# A nanobody against tRNA-specific adenosine deaminase

## The starting interface

The starting design is a nanobody lying across a helix and neighbouring loops of a tRNA-specific adenosine deaminase from Bacillota.

Target sequence: MIQADKIRFMREAIKQAKIAFKKGEIPIGAVIVKDGKIIARGRNKREETSLATAHAEIIAINAACKKLKDWRLTGCEMFVTVEPCVMCAGAILNARMKKVYFGAEEIKDGALVNAFAVLKKGSLNWSCPHEGGLLASECAALMVDFFKARRKNSRENI

Starting nanobody: QVQLVETGGGLVQAGGSLRLSCAASGNILSLMVMGWFRQAPGKQRELVAAIYPGGDTEYADSVKGRFTISRDNTKGSVYLQMNSLKPEDTAVYYCAAEQLRRSGSFERYWGRGTQVTVSS

Here is the predicted structure of the unmutated complex.
């Protein structure tokens, strides 16, 4: 996939993150691409749905599976604005995703850039190539802006 | 995973200057908010200065015009230039790194602190 296409698809994921931002959700967005076309979109919806698993990646995976009428997303590539957590990394692997591109790194909880390293151990039947840093500054800016609002409303001494 | 080490504290006379340095270990990217906090004896820890990804800065009112925060992304370091120091600036100064987690909670990492003492 050429760099211009990667940027275009990540900007579509960023659009989803902006929708989440406007709705008071942590601004994370995702798209799933097959054969150069976006087949599914997702954004963070935890507050909106009251579902612990309603991450952008899970929403996008489920939508893609429904569109293709197949639980296997072989040949599909995901673009997500923030590094997947362990839950979403597991879902990505389980769905047989061809590759994941992400924007900003999430360094907490041992699922940092290493989220797939834990799942890469030889005991797994499937692995998923991944590439980070795609439009990372733009992706991080959304998180920072949301952080500023949350920091003001919950500003506590340490 | 994230370790922060402060240097540059010490004893200085009122009106003097100090430069604090914070070396970040691990893979701290320029995507985190970096800052300095201070705690005087018997008081709560307070924000002194913060520097955001992209370069925006924030200062406590008590230090505006006297303190400057800066970042060197190539060295992974954050600095606090403290000028026109006053006895009320006496405190332990802590480097901090902050990130909003996907869960919505703030995650903050602290250095061990460096003492700054301003004598009259």
């Amino acid at each position: 996939m050429i760099q211009a296409d990667k940027i275009r698809f990540m900007r579509e994921a960023i659009k989803q993150a902006k929708i989440a931002f406007k709705k008071g959700e942590i601004p994370i967005g995702a798209v799933i691409v097959k054969d150069g076309k976006i087949i599914a979109r997702g954004r963070n919806k935890r507050e909106e749905t009251s579902l612990a698993t309603a991450h952008a990646e899970i929403i996008a995976i489920n939508a893609a599976c429904k569109k293709l009428k197949d639980w296997r997303l072989t040949g599909c590539e995901m673009f997500v604005t923030v590094e997947p957590c362990v839950m979403c990394a597991g879902a990505i692997l389980n769905a047989r995703m061809k590759k994941v591109y992400f924007g900003a790194e999430e360094i907490k909880d041992g699922a940092l850039v290493n989220a797939f390293a834990v799942l890469k151990k030889g005991s797994l039947n499937w692995s998923c190539p991944h590439e980070g840093g795609l439009l990372a500054s733009e992706c991080a800016a959304l998180m920072v802006d949301f952080f500023k609002a949350r920091r003001k409303n919950s500003r506590e001494n340490i | 995973q994230v370790q922060l080490v402060e240097t540059g504290g010490g004893l200085v006379q009122a009106g003097g200057s100090l430069r604090l340095s914070c070396a970040a270990s691990g893979n701290i990217l320029s995507l985190m908010v970096m800052g300095w906090f201070r705690q005087a004896p018997g008081k709560q820890r307070e924000l002194v200065a913060a520097i955001y990804p992209g370069g925006d800065t924030e200062y406590a009112d008590s230090v505006k015009g006297r303190f400057t925060i800066s970042r060197d992304n190539t060295k992974g370091s954050v600095y606090l230039q403290m000028n026109s120091l006053k006895p009320e600036d006496t405190a332990v100064y802590y480097c901090a790194a902050e990130q909003l987690r996907r869960s919505g909670s703030f995650e903050r990492y602290w250095g061990r602190g460096t003492q700054v003492t301003v004598s009259s």

Numbering is sequential along each chain, not by an antibody scheme. All structures and outcomes here are computed, and no assay stands behind them.

In CDR2, the binder's Tyr52 and Pro53 rest on Val144 of the target helix. From CDR3, Leu100 lies against the target's Phe146 and Phe147, while Arg102 reaches in to form a salt bridge with the target's Glu57. Each candidate is made from, and compared with, the best design so far, called the incumbent.

## Binder positions 53 and 104 and the end of CDR3

What does p.Pro53Gln + p.Glu107Pro do to the starting design?

It is predicted to be deleterious. The binder's Pro53 originally touches the target's Val144, and its Glu107 pairs with the target's Lys108. The candidate cannot be placed reliably, so its contacts are unknown, but losing either a nonpolar contact or a charge pair could matter.

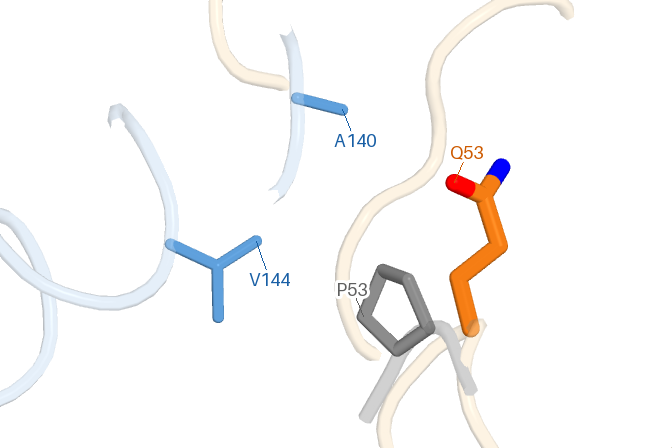
The p.Pro53Gln substitution, laid onto the earlier pose near target Ala140 and Val144, with the old side chain gray, the new one orange and target residues blue. Here and below, any dashes link polar atoms that lie close in one sampled model; the text follows the consensus of the predictions, so the two can differ.

How does p.Gly104Glu + p.Arg108Leu fare?

This pair is expected to reduce affinity. In the incumbent, the binder's Gly104 backbone hydrogen-bonds to the target's Arg150, while the binder's Arg108 only grazes the target's tail. Glutamate might seem a natural partner for Arg150, yet no dependable complex emerges.

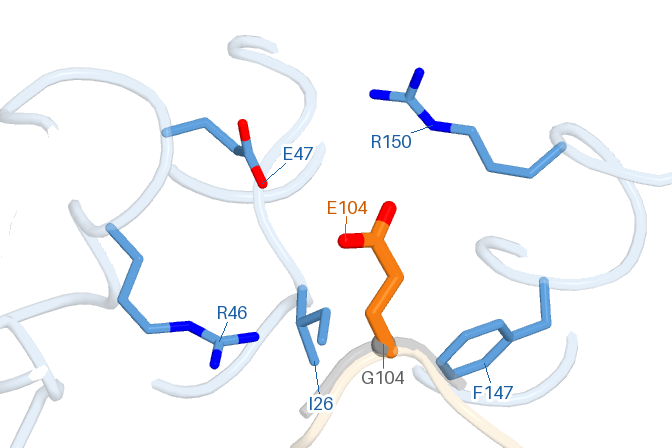
The p.Gly104Glu substitution with target Ile26, Arg46, Glu47, Phe147 and Arg150.

What about p.Gly104His + p.Arg108Gln?

The prediction is again deleterious, with an uncertain placement. Different chemistry at the same binder positions gives the same result, suggesting that at least one original residue is hard to replace.

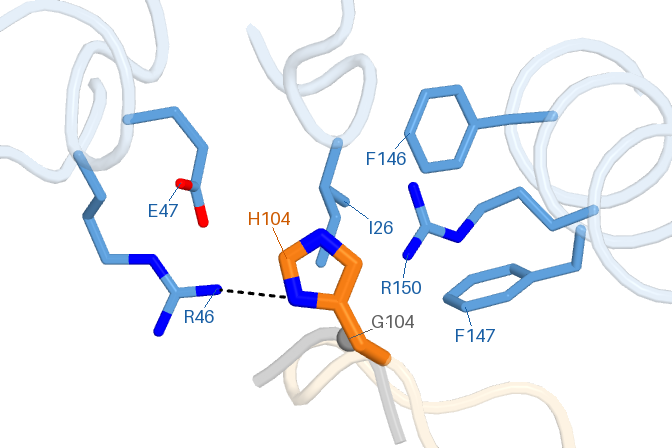
The p.Gly104His substitution with target Ile26, Arg46, Phe146, Phe147 and Arg150.

What follows from p.Pro53Phe + p.Gly104Ser?

Affinity is expected to fall, and the pose remains unresolved. Glycine permits backbone angles that even serine finds difficult, which may matter beside the target's Arg150. However, replacing the binder's Pro53 with a bulky ring on the target's Val144 could also be responsible. The starting design remains the incumbent.

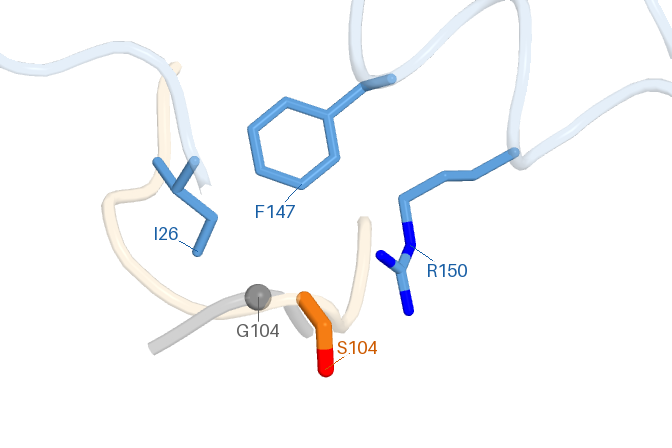
The p.Gly104Ser substitution with target Ile26, Phe147 and Arg150.

## CDR2 and the flanks of CDR3

How does p.Glu58Gln + p.Gln99Arg compare?

It is expected to enhance affinity and becomes the incumbent. The binder's Glu58 has no consistent partner, whereas Gln58 lies against the target's Arg151. Arg99 gives up glutamine's hydrogen bond to the target's Glu105 backbone and only brushes that loop. Elsewhere, the binder's Val33 meets the target's Phe147, but other contacts disappear, so the reason for the gain is unclear.

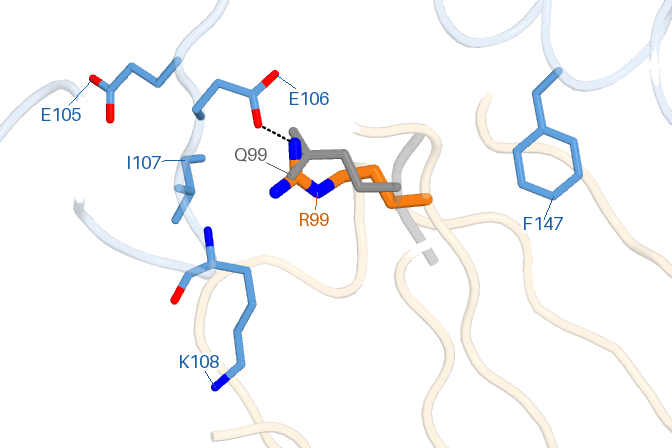
The p.Gln99Arg substitution with target Glu105, Glu106, Ile107, Lys108 and Phe147.

What is the effect of p.Gly54Asp + p.Phe106Lys?

These substitutions are predicted to be beneficial, and both carry forward. Where the binder's Gly54 makes no lasting contact, Asp54 forms a salt bridge with the target's Lys148, and the binder's Asp56 now pairs with the target's Lys152. Lys106 keeps phenylalanine's contact with the target's Phe147. Acids in CDR2 plausibly suit this basic stretch of helix, although each new residue also approaches a like charge on the target: Asp145 and Arg151, respectively.

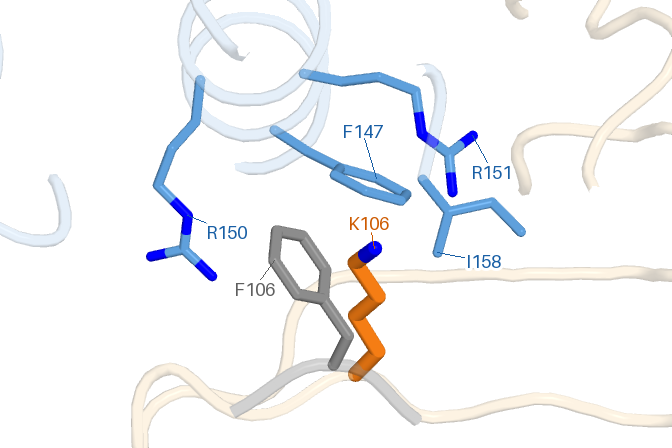
The p.Phe106Lys substitution with target Phe147, Arg150, Arg151 and Ile158.

Where does p.Ala50Pro + p.Tyr52Ala lead?

A large reduction in affinity is expected. The binder's Pro50 reaches the target's Ile158, and Ala52 still touches the target's Lys148, as tyrosine does. But the target's Arg151 loses contact with the binder's Leu47, Gln58 and Glu98. Removing a large ring, or putting proline into a strand, may unsettle this face.

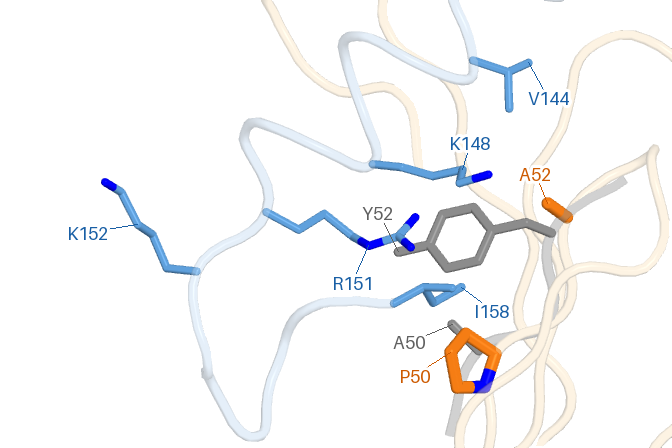
The p.Ala50Pro + p.Tyr52Ala substitutions with target Val144, Lys148, Arg151, Lys152 and Ile158.

What happens with p.Leu31Pro + p.Arg99Pro?

The pair is predicted to be strongly deleterious. The binder's position 31 stays on the target's Ala140, but Pro99 rests on the target's Ile107 and Lys108, without the hydrogen bond to the Glu105 backbone that Arg99 makes in this incumbent. The nanobody shifts, gaining CDR1 contacts with that loop and losing several on the helix. The prolines may restrict loop shapes that the earlier pose needs.

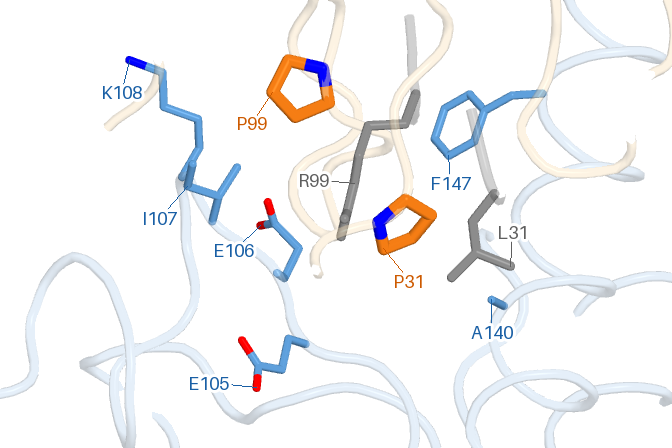
The p.Leu31Pro + p.Arg99Pro substitutions with target Glu105 to Lys108, Ala140 and Phe147.

How does the incumbent respond to p.Asp54Gly + p.Glu98Leu?

Its affinity is expected to drop. Restoring the binder's Gly54 removes a salt bridge to the target's Lys148. Leu98 touches the target's Ile158 but lacks glutamate's contact with Phe147 and salt bridge to Arg151, and the pose moves. Withdrawing both acids may leave the basic helix poorly matched.

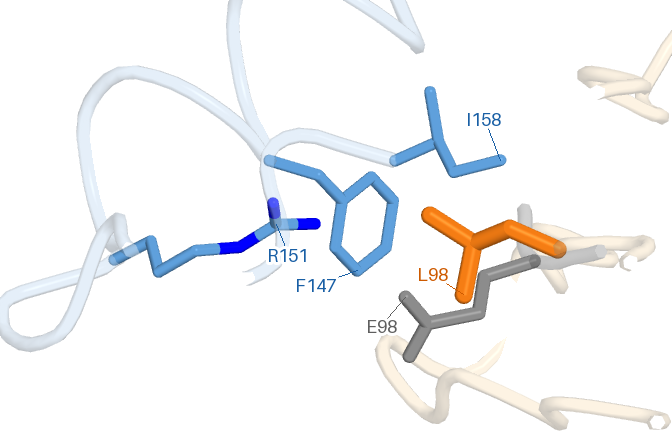
The p.Glu98Leu substitution with target Phe147, Arg151 and Ile158.

And how does it respond to p.Tyr52Glu + p.Glu98Thr?

Enhanced affinity is predicted, making this candidate the incumbent. The binder's Glu52 keeps tyrosine's contact with the target's Lys148 and takes over the salt bridge to Arg151 from position 98. The smaller Thr98 sits against the target's Phe147 and Ile158, and the binder's Val33 and Ala50 also reach Ile158. Moving the acid into CDR2 may preserve charge pairing while letting nonpolar surfaces meet, though neither substitution is tested alone.

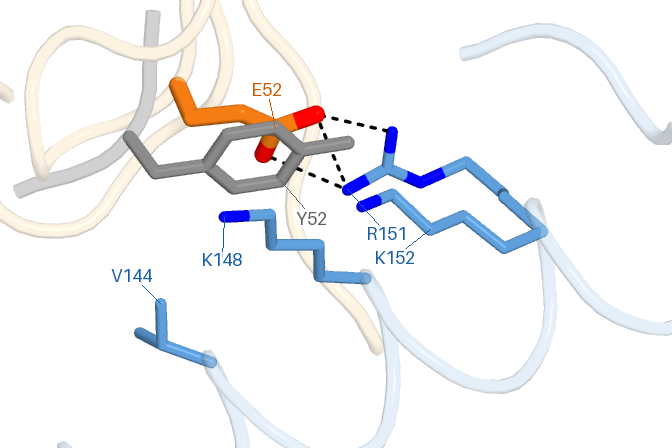
The p.Tyr52Glu substitution with target Val144, Lys148, Arg151 and Lys152.

## The CDR3 tip and its neighbours

What comes of p.Glu52Ser + p.Arg102Glu?

It is expected to reduce affinity sharply, and no trustworthy pose results. The incumbent's Arg102 lies against the target's Ile28, Val82 and Glu106, pairs with Glu57, and hydrogen-bonds to His55 and the Glu83 backbone. Reversing its charge probably makes it a poor fit for this acidic pocket. Serine at binder position 52 also cannot supply the salt bridge to the target's Arg151.

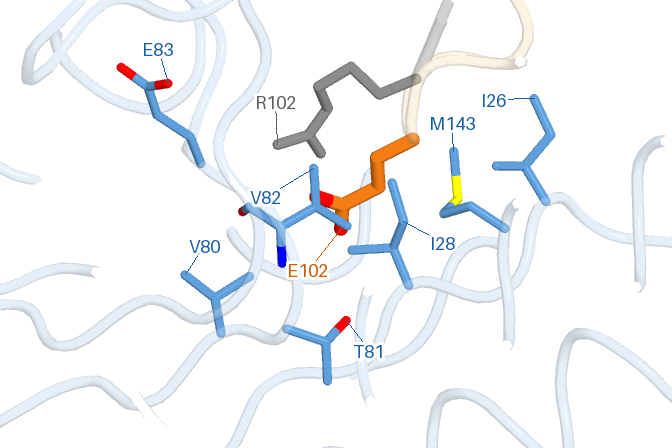
The p.Arg102Glu substitution, laid onto the earlier pose, with target Ile26, Ile28, Val82, Glu83 and Met143.

What does p.Asp56Tyr + p.Thr98Glu bring?

The predicted effect is highly deleterious. The binder's Tyr56 merely skims the target's Lys148, with which aspartate forms a salt bridge. The restored Glu98 touches the target's Ile158 but not Phe147, and the binder's Ala50 and Lys106 lose Ile158. With Glu52 already serving the target's Arg151, glutamate at 98 may have little to offer, but its effect cannot be separated from the loss of Asp56.

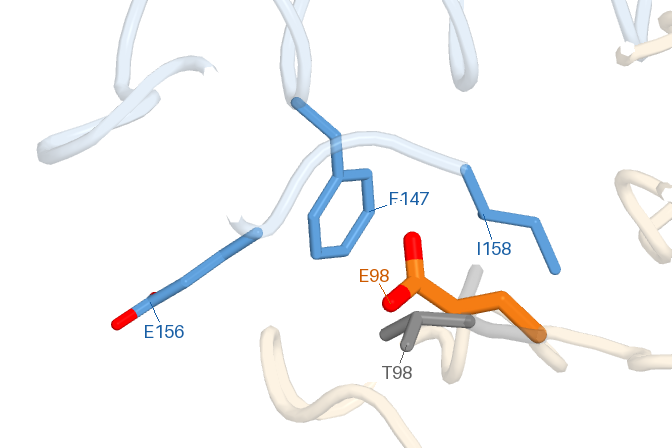
The p.Thr98Glu substitution with target Phe147, Glu156 and Ile158.

How does p.Arg99Leu + p.Lys106Ile perform?

Affinity is expected to fall steeply. The binder's Leu99 settles on the target's Ile107, which arginine hardly touches. In this incumbent, however, Lys106 lies on the target's Phe147, pairs with Glu156 and hydrogen-bonds to the backbone of Asn157 and Ile158, whereas Ile106 holds no stable contact. A short, branched side chain probably lacks the reach to engage this tail.

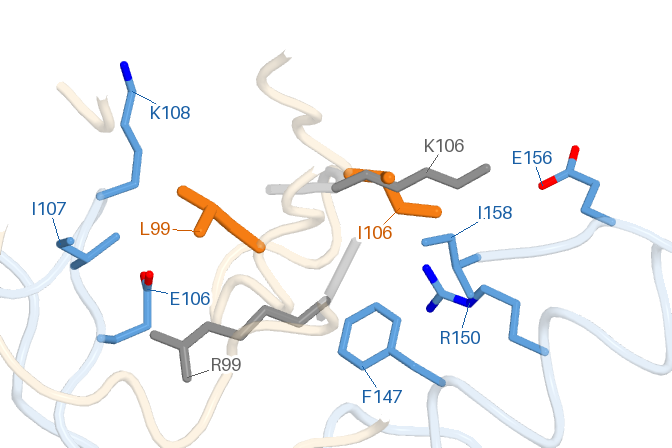
The p.Arg99Leu + p.Lys106Ile substitutions with target Ile107, Phe147, Glu156 and Ile158.

What is the outcome of p.Glu52Asp + p.Leu100His?

This candidate is predicted to be markedly deleterious. The binder's Asp52 retains glutamate's contacts with the target's Lys148 and Arg151. Leu100 covers the target's Met143, Phe146 and Phe147, but His100 keeps only Phe147, from which the binder's Val33 and Thr98 also withdraw. A polar ring on this hydrophobic patch is the likelier cause, although the shorter acid may contribute.

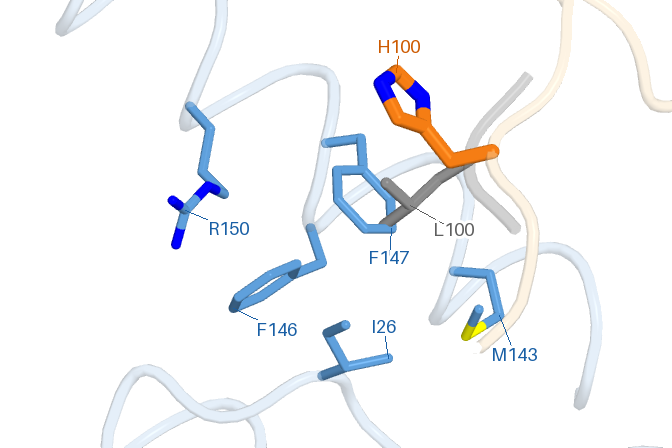
The p.Leu100His substitution with target Met143, Phe146, Phe147 and Arg150.

What does p.Leu100His + p.Gly104Asp do?

A large loss of affinity is expected, so the incumbent stays. The binder's His100 hydrogen-bonds to the target's Arg151 but again leaves Met143 and Phe146. Asp104 trades glycine's backbone hydrogen bond for a salt bridge to the target's Arg150 and touches Ile26, while approaching the like-charged Glu47. The new polar contacts apparently do not compensate for what is lost.

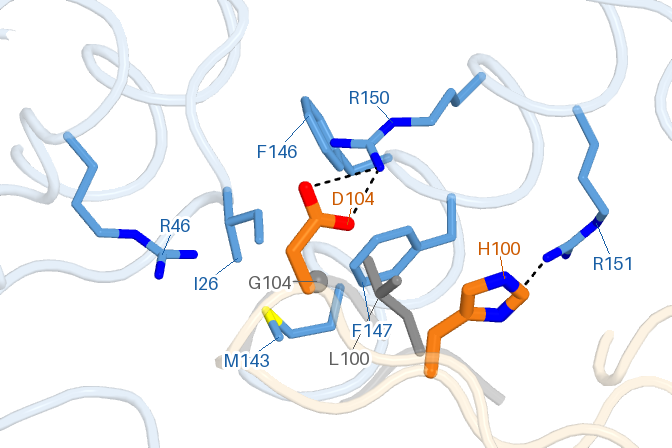
The p.Leu100His + p.Gly104Asp substitutions with target Ile26, Met143, Phe146, Phe147, Arg150 and Arg151.

## The whole interface

The best design carries p.Tyr52Glu + p.Gly54Asp + p.Glu58Gln + p.Glu98Thr + p.Gln99Arg + p.Phe106Lys. Its interface is modelled with confidence, and its predicted affinity is much higher than that of the starting design.

Final nanobody: QVQLVETGGGLVQAGGSLRLSCAASGNILSLMVMGWFRQAPGKQRELVAAIEPDGDTQYADSVKGRFTISRDNTKGSVYLQMNSLKPEDTAVYYCAATRLRRSGSKERYWGRGTQVTVSS

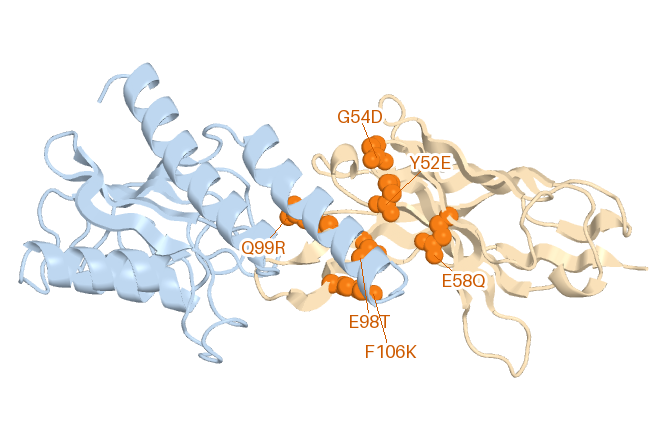
The final complex, with the target pale blue, the binder pale orange and side chains that differ from the start shown as orange spheres.

Because substitutions always come in pairs, preferences at single positions are inferences. The predictions favor acids at binder positions 52, 54 and 56, facing the target's Lys148 and Arg151. They favor leucine at 100 on the target's Met143, Phe146 and Phe147, with a compact threonine at 98 when Glu52 is present. Arginine at binder position 102 suits the pocket around the target's Glu57, and lysine at 106 reaches the target's tail.

The predictions also favor keeping the binder's Pro53 on the target's Val144 and its Gly104 beside the target's Arg150. They argue against removing CDR2 acids, reversing the charge at binder position 102, placing histidine on the hydrophobic patch, or adding prolines in the combinations tried.